Designing a minibinder for a bacterial thioredoxin

The target is thioredoxin from a Bacteroidota bacterium.

Target sequence: MTKNMEMEKELLATVNDYQDLIEKEDAVLIYFYNDNCAPCLSLRPKVIDLIDGQFPKIKMVLSDSLAQPEVTAHFGAFSNPTLILFFGGREYRRESKYISIPQLAQTIERPYTMLFSN

Starting binder sequence: SSAIRRQKRFFRIMLKLFRNLLRQGDSDETREFFDEMTELFEEAYEEMKEIIEEEEEEEEDEEELEELEELFEEVIELVRKLEEELRRRAQ

This is the structural model for those sequences.
């Protein structure tokens, strides 16, 4: 049984699961969406393509903002879509609603390059 | 403690960032990014002060606290070097 889609990212279960990931990985992006948010669904594959194509060392995970209300509340992700970028366990940026892929790429590029280049 | 370990990890990230920034040429983008990262570092420093107070009261994880303080001093030294370098280039 294979339900793993190459273009999909993991959903975690609990606030602690998301927090453990943030604390473990050098760079994390959480993408908040729900099935009633058409803009979220349209944007999601574009964010995935950006991360996988240009920023592959960022660990990207998903959160369903309606199915996981405790996660939504913990991160204050009350607008949809919301994405939150963490470096070294600390929030660096968040974007909500009208997210530009080119602008997101610019936001990520500088800390990403500084963190992962040698 | 997990709070100490999280803070140590963040300071190691900051060391990487500031070391790489020191190698970069002087530019408006470099100065802007330095200011941005310094602001994040200052926020982490305030959190570190709270961690130190808690650990001293509970006498917990003395070795890890010492390592945290050493990492902080390394970051502070890099920030000072970057400030001096950017000031020198502006003259």

All structures and outcomes here are computed, so each verdict reflects a predicted interface and not a measured affinity.

In the binder's second helix, Thr30 grazes the target's Arg110 and Met37 rests against the target's Tyr92. What happens with the double substitution T30Q/M37I? Predicted binding is weaker, so the starting design remains the parent, the best design so far and the basis of the next mutant. This mutant cannot be placed reliably on the target. The shorter, branched isoleucine may fail to reach Tyr92, but either substitution could be responsible.

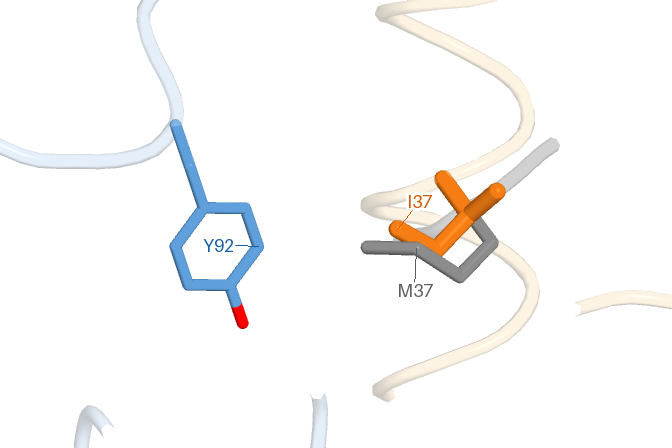
M37I beside the target's Tyr92, with the old side chain in gray, the new one in orange and target residues in blue. In every panel, a dashed line is a polar contact in that particular model; only those that persist from model to model count as bonds in the text.

Ile13, in the binder's first helix, lies against the target's Asp26, Gly88 and Leu115. How does I13M fare? The prediction is essentially unchanged, and the parent stays. Met13 keeps Gly88 and Leu115 and trades Asp26 for the target's Phe87, while binder Gln24 gains a hydrogen bond to target Arg110. A flexible hydrophobic chain seems able to adapt to this site without improving on isoleucine.

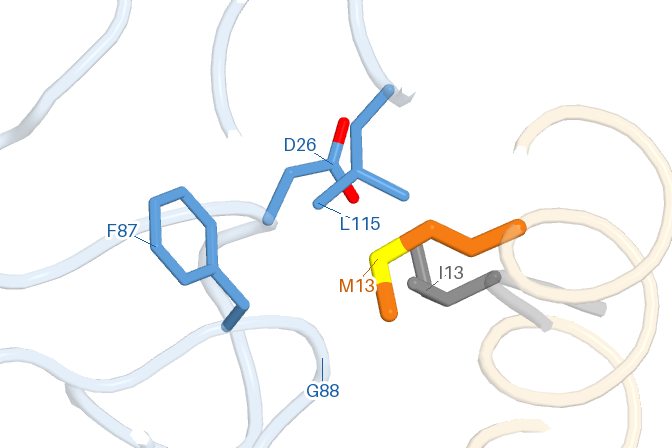
I13M among the target's Asp26, Phe87, Gly88 and Leu115.

Glu29, in the binder's second helix, is linked to the target's Arg110 by a backbone hydrogen bond. Does reversing its charge with E29R matter? The mutant comes out about level with the parent and is not kept. Arg29 only brushes the target's Gln106, which suggests that the original hydrogen bond contributes little.

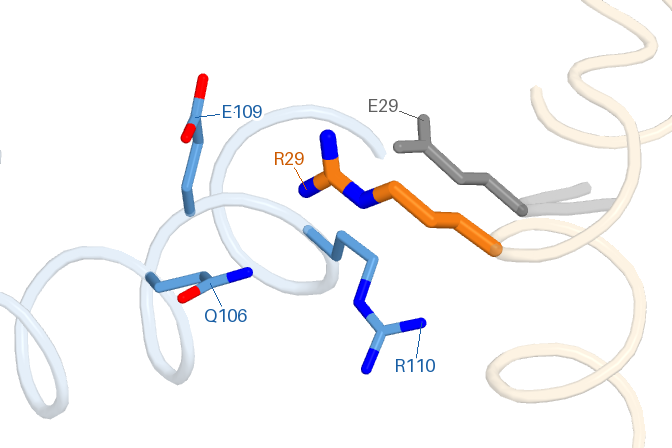
E29R near the target's Gln106, Glu109 and Arg110.

One turn along, the binder's Phe33 presses against the target's Arg110, Pro111 and Met114. What does F33A do? Predicted binding is much weaker, and no dependable bound arrangement emerges. Alanine's methyl group probably leaves bare a largely nonpolar patch that the ring covers.

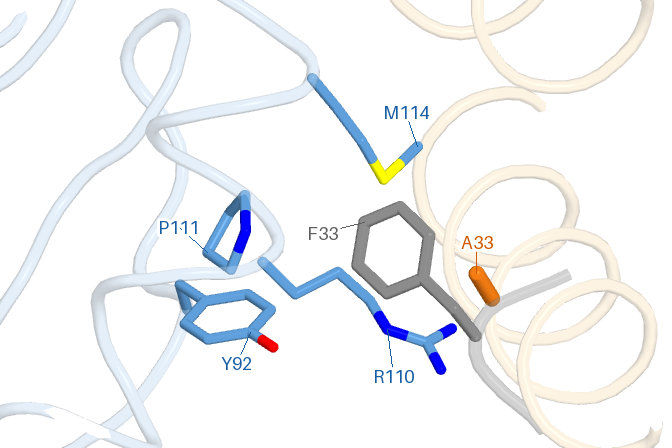
F33A with the target's Tyr92, Arg110, Pro111 and Met114.

Arg6, in the binder's first helix, lies along the target's Glu23 and forms a salt bridge with it. Glu36, in the second, forms a hydrogen bond with target Tyr92 and a salt bridge with target Arg93. Where does R6K/E36L land? It comes out behind in the prediction, with its placement uncertain. Lysine retains a positive charge, whereas leucine can make neither of glutamate's polar interactions. E36L is therefore the likelier cause, though the two effects are not separated.

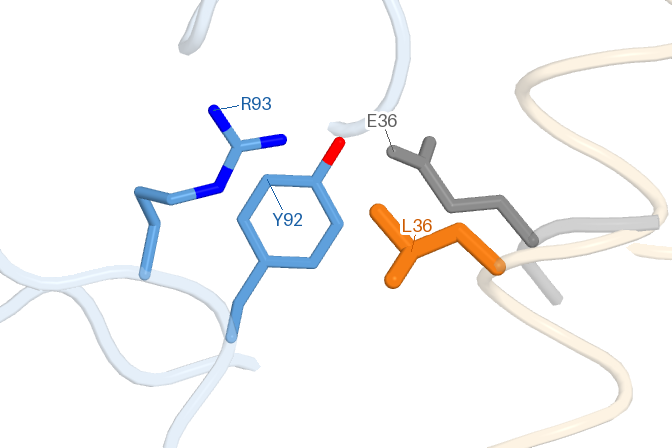
E36L next to the target's Tyr92 and Arg93.

The binder's Met37 touches target Tyr92, and Glu47, farther along the same helix, forms a salt bridge with target Arg90. What follows from M37I/E47I? The mutant falls far behind the parent in the prediction, and its contacts cannot be read with confidence. Isoleucine cannot pair with arginine's charge, and that loss may add to a poorer fit at position 37. Both mutants containing M37I lose, but neither tests it alone.

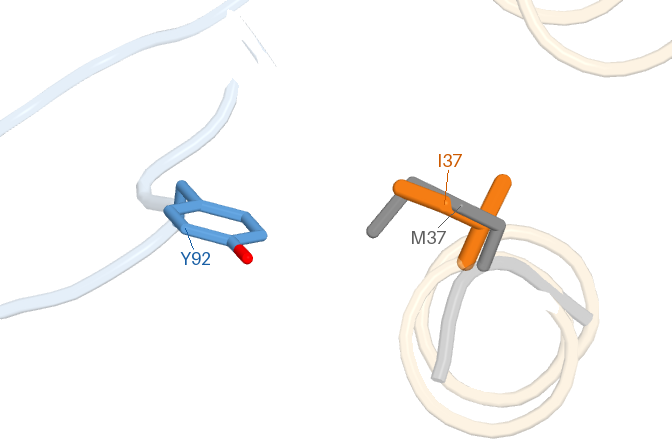
M37I and the target's Tyr92.

Lys16, in the binder's first helix, leans on the target's Leu115. How does K16L, which offers that leucine another leucine, compare? Predicted binding is weaker, with no trustworthy structure to show why. One possibility is that lysine already supplies nonpolar contact through its long stem, while its charged tip suits the acidic target surface nearby.

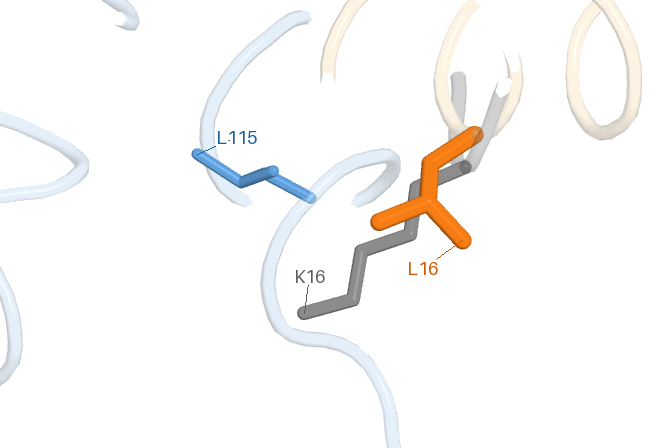
K16L beside the target's Leu115.

The binder's Leu21, also in the first helix, makes only glancing contact with the target's Met114. Does L21E make a difference? It does: the mutant comes out behind in the prediction and has no well-defined position on the target. A charge may be unwelcome beside methionine, or the leucine may help hold the binder's own helices together.

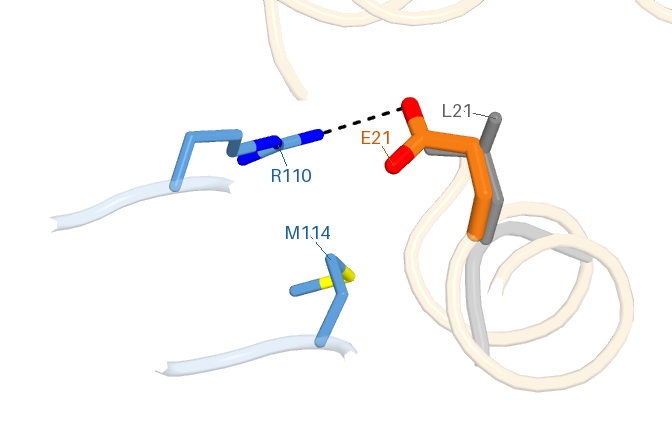
L21E near the target's Arg110 and Met114.

The parent's Phe33 covers the target's Arg110, Pro111 and Met114. What if F33R puts another large side chain there? Predicted binding is far weaker, and the modelled complex is unreliable. Arginine would bring a positive charge close to Arg110 and onto a mostly nonpolar patch. Together with F33A, this suggests that the site needs both bulk and hydrophobic character.

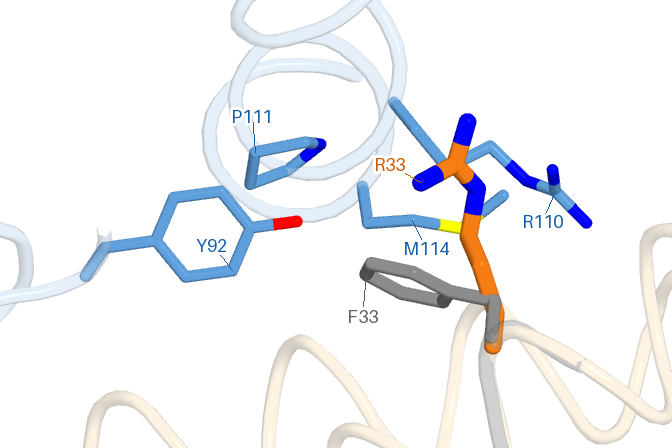
F33R overlaid on the parent's pose, with the target's Tyr92, Arg110, Pro111 and Met114.

Leu17, in the binder's first helix, sits against the target's Met114 and Leu115. What comes of L17I, which moves the side chain's branch point? Predicted binding is stronger, and this mutant becomes the parent. Ile17 touches the same target residues, and binder Glu29 gains a salt bridge to target Arg110. The new shape may seat the helices a little differently, although the contacts at position 17 do not themselves explain the gain.

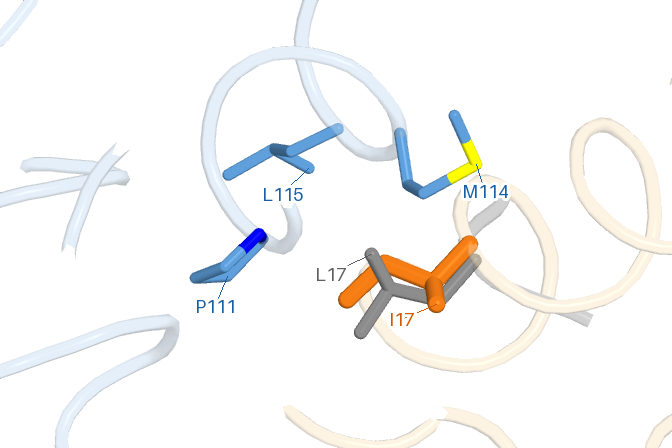
L17I with the target's Pro111, Met114 and Leu115.

In this parent, Thr30 forms a hydrogen bond with the target's Arg110. How does T30Y turn out? Predicted binding is about the same, so threonine stays. Tyr30 reaches the target's Met114, but binder Glu29 loses its salt bridge to Arg110 and binder Arg9 no longer lies against target Glu25. The gains and losses plausibly cancel.

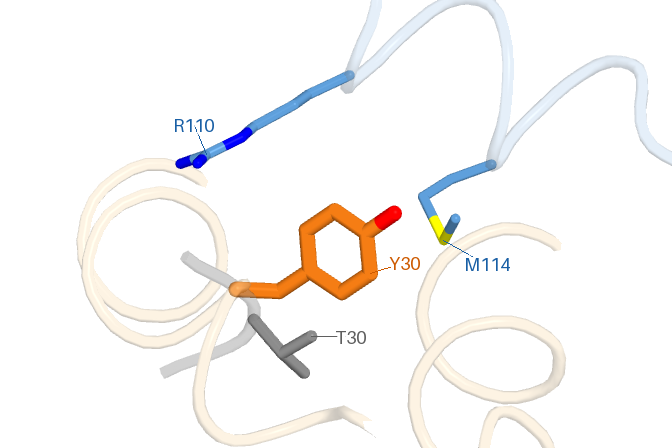
T30Y beside the target's Arg110 and Met114.

The binder's Ile13 still meets the target's Asp26, Gly88 and Leu115. What does moving its branch point with I13L do? The mutant comes out behind in the prediction. Leu13 contacts the target's Phe87, Gly88 and Leu115, and binder Thr30 loses its hydrogen bond to target Arg110. Methionine reaches the same neighbors without penalty in the starting design, so leucine's forked end may be what fits poorly.

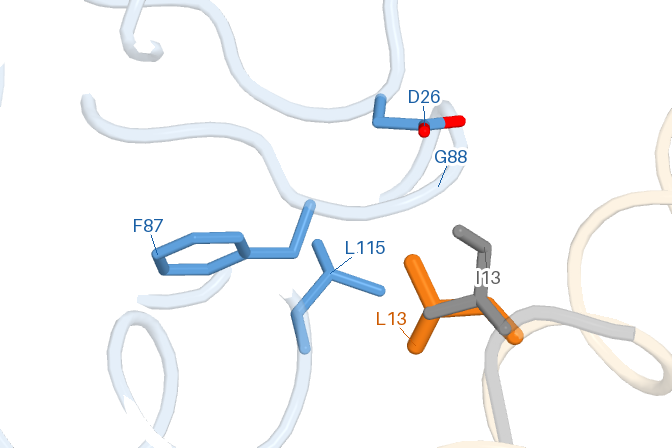
I13L among the target's Asp26, Phe87, Gly88 and Leu115.

Arg9, in the binder's first helix, makes hydrogen bonds to the target's backbone at Glu23, Lys24 and Glu25. It also rests on Glu25 and forms a salt bridge with target Asp26. What is the effect of R9L? The mutant comes out ahead in the prediction and becomes the parent, now carrying R9L/L17I. Leu9 settles against the target's Glu23 and Gly88, and binder Lys16 takes over the pairing with Asp26. At target Arg110, binder Glu29 regains its backbone hydrogen bond while binder Thr30 loses its own bond. Polar contacts must compete with water, so a likely reading is that leucine buries surface more cheaply while lysine keeps the aspartate satisfied.

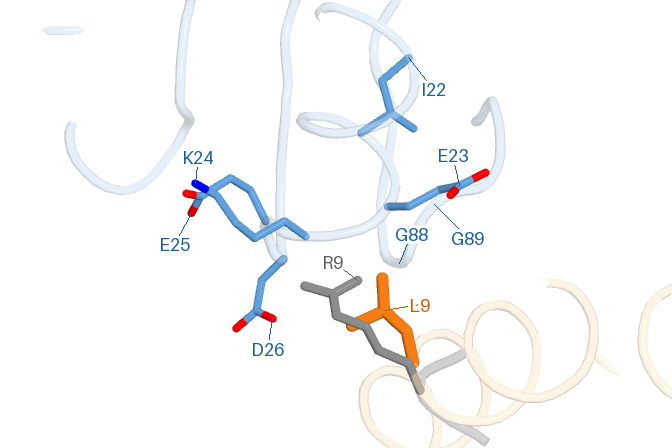
R9L with the target's Ile22 through Asp26, Gly88 and Gly89.

The binder's Lys16 now engages both Asp26 and Leu115 on the target, while Ala44, in the binder's second helix, just reaches target Arg90. How does K16L/A44L perform? Predicted binding is much weaker, and the mutant finds no convincing placement. Losing the salt bridge to Asp26 probably hurts, especially with Arg9 gone, but crowding from the larger residue at position 44 could also contribute.

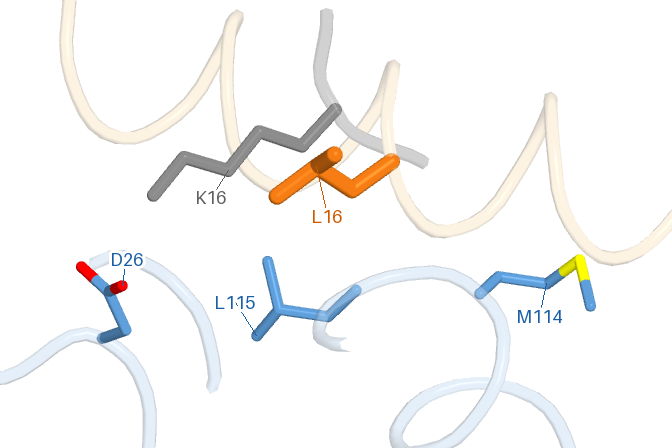
K16L overlaid on the parent's pose, with the target's Asp26, Met114 and Leu115.

With Leu9 a turn away, the binder's Ile13 continues to touch the target's Asp26, Gly88 and Leu115. What does I13L do in this setting? It lands far behind the parent in the prediction. Leu13 keeps the same partners, but binder Leu9 leaves target Glu23. Binder Glu29 also loses its backbone hydrogen bond to target Arg110, and binder Glu43 its salt bridge to target Arg90. These scattered losses suggest that accommodating leucine shifts the binder as a whole.

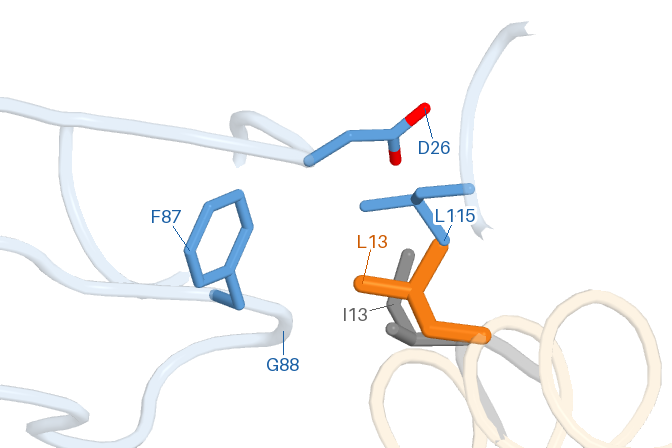
I13L with the target's Asp26, Phe87, Gly88 and Leu115.

The parent's Glu36 lies against target Tyr92, forms a hydrogen bond with it and pairs with target Arg93. Val75, in the binder's third helix, has no consistent target contact. What about E36D/V75A? Predicted binding is weaker. Asp36 keeps the salt bridge but loses Tyr92, and the binder again gives up the Glu29 backbone bond and the Glu43 salt bridge. Aspartate is probably too short to serve both target residues. Ala75 also stays clear of the target, though an effect on the binder's fold cannot be excluded.

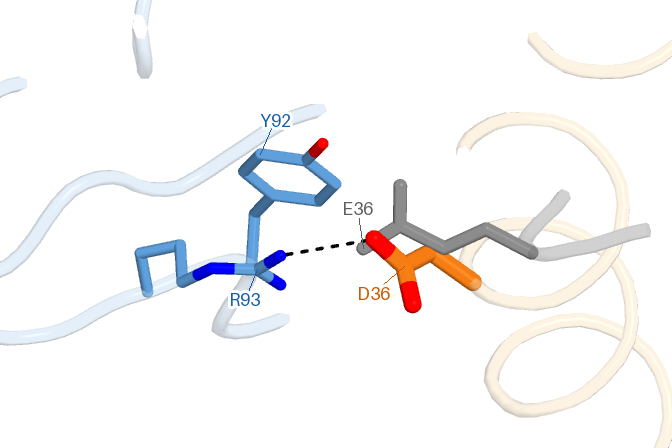
E36D next to the target's Tyr92 and Arg93.

The binder's Ile13 contacts target Asp26, Gly88 and Leu115, and Leu40, in the binder's second helix, touches target Tyr92. What happens when I13V/L40F shrinks one and enlarges the other? Predicted binding is stronger, and both substitutions are kept. Val13 retains isoleucine's partners and adds target Phe87, while Phe40 spreads across the target's Phe87, Arg90, Glu91 and Tyr92. Binder Glu43 swaps its salt bridge with Arg90 for a backbone hydrogen bond, and binder Glu29 loses its links to target Arg110. The ring may cover more surface while valine preserves isoleucine's branching near the backbone, but neither substitution can be credited alone.

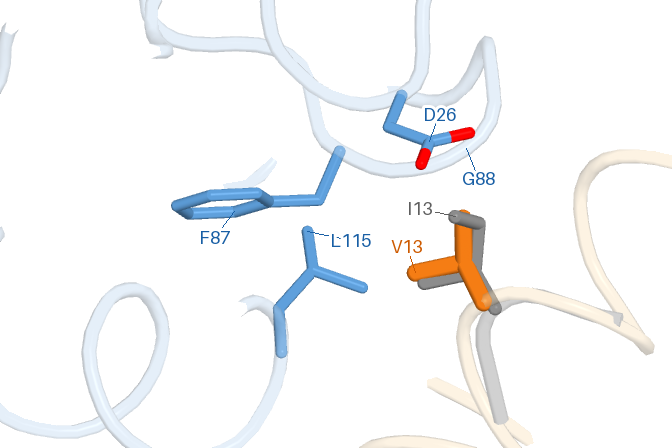
I13V among the target's Asp26, Phe87, Gly88 and Leu115.

The best design overall carries R9L/I13V/L17I/L40F. Its predicted binding is much stronger than that of the starting design, and its interface is modelled with confidence.

Final binder sequence: SSAIRRQKLFFRVMLKIFRNLLRQGDSDETREFFDEMTEFFEEAYEEMKEIIEEEEEEEEDEEELEELEELFEEVIELVRKLEEELRRRAQ

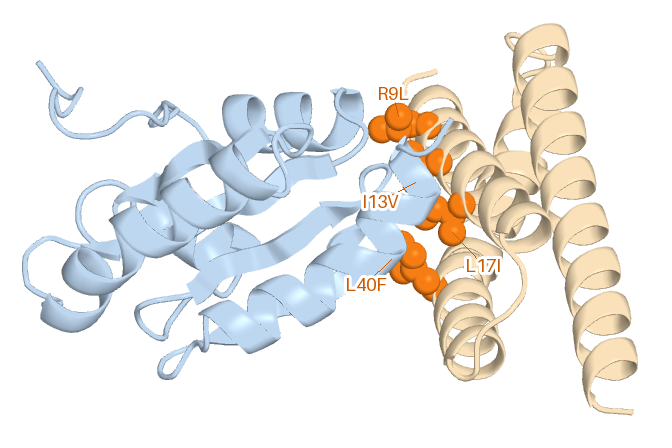
The whole final complex, with the target in pale blue, the binder in pale orange and the side chains that differ from the start as orange spheres.

Against this target, the predictions favor a hydrophobic face built from the binder's first two helices. On the first, Leu9, Phe10, Val13 and Ile17 cover the target's surface from around Gly88 to Met114 and Leu115. On the second, Phe33 supplies a large nonpolar ring for the target's Arg110, Pro111 and Met114, while Met37 and Phe40 meet the target's Tyr92. Shape matters within this face: isoleucine is preferred to leucine at binder positions 13 and 17, and valine works at 13 in the company of Phe40.

Around that face, the favored design uses long, complementary charged side chains. Binder Arg6 and Lys16 pair with target Glu23 and Asp26, and binder Glu36 and Glu47 with target Arg93 and Arg90. Binder positions 29 and 30 appear more tolerant. The predictions argue against alanine or arginine at 33, leucine at 13 or 16, and glutamate at 21. Less firmly, because the evidence comes from double mutants, they also discourage shortening Glu36, removing the charge at 36 or 47, and placing isoleucine at 37.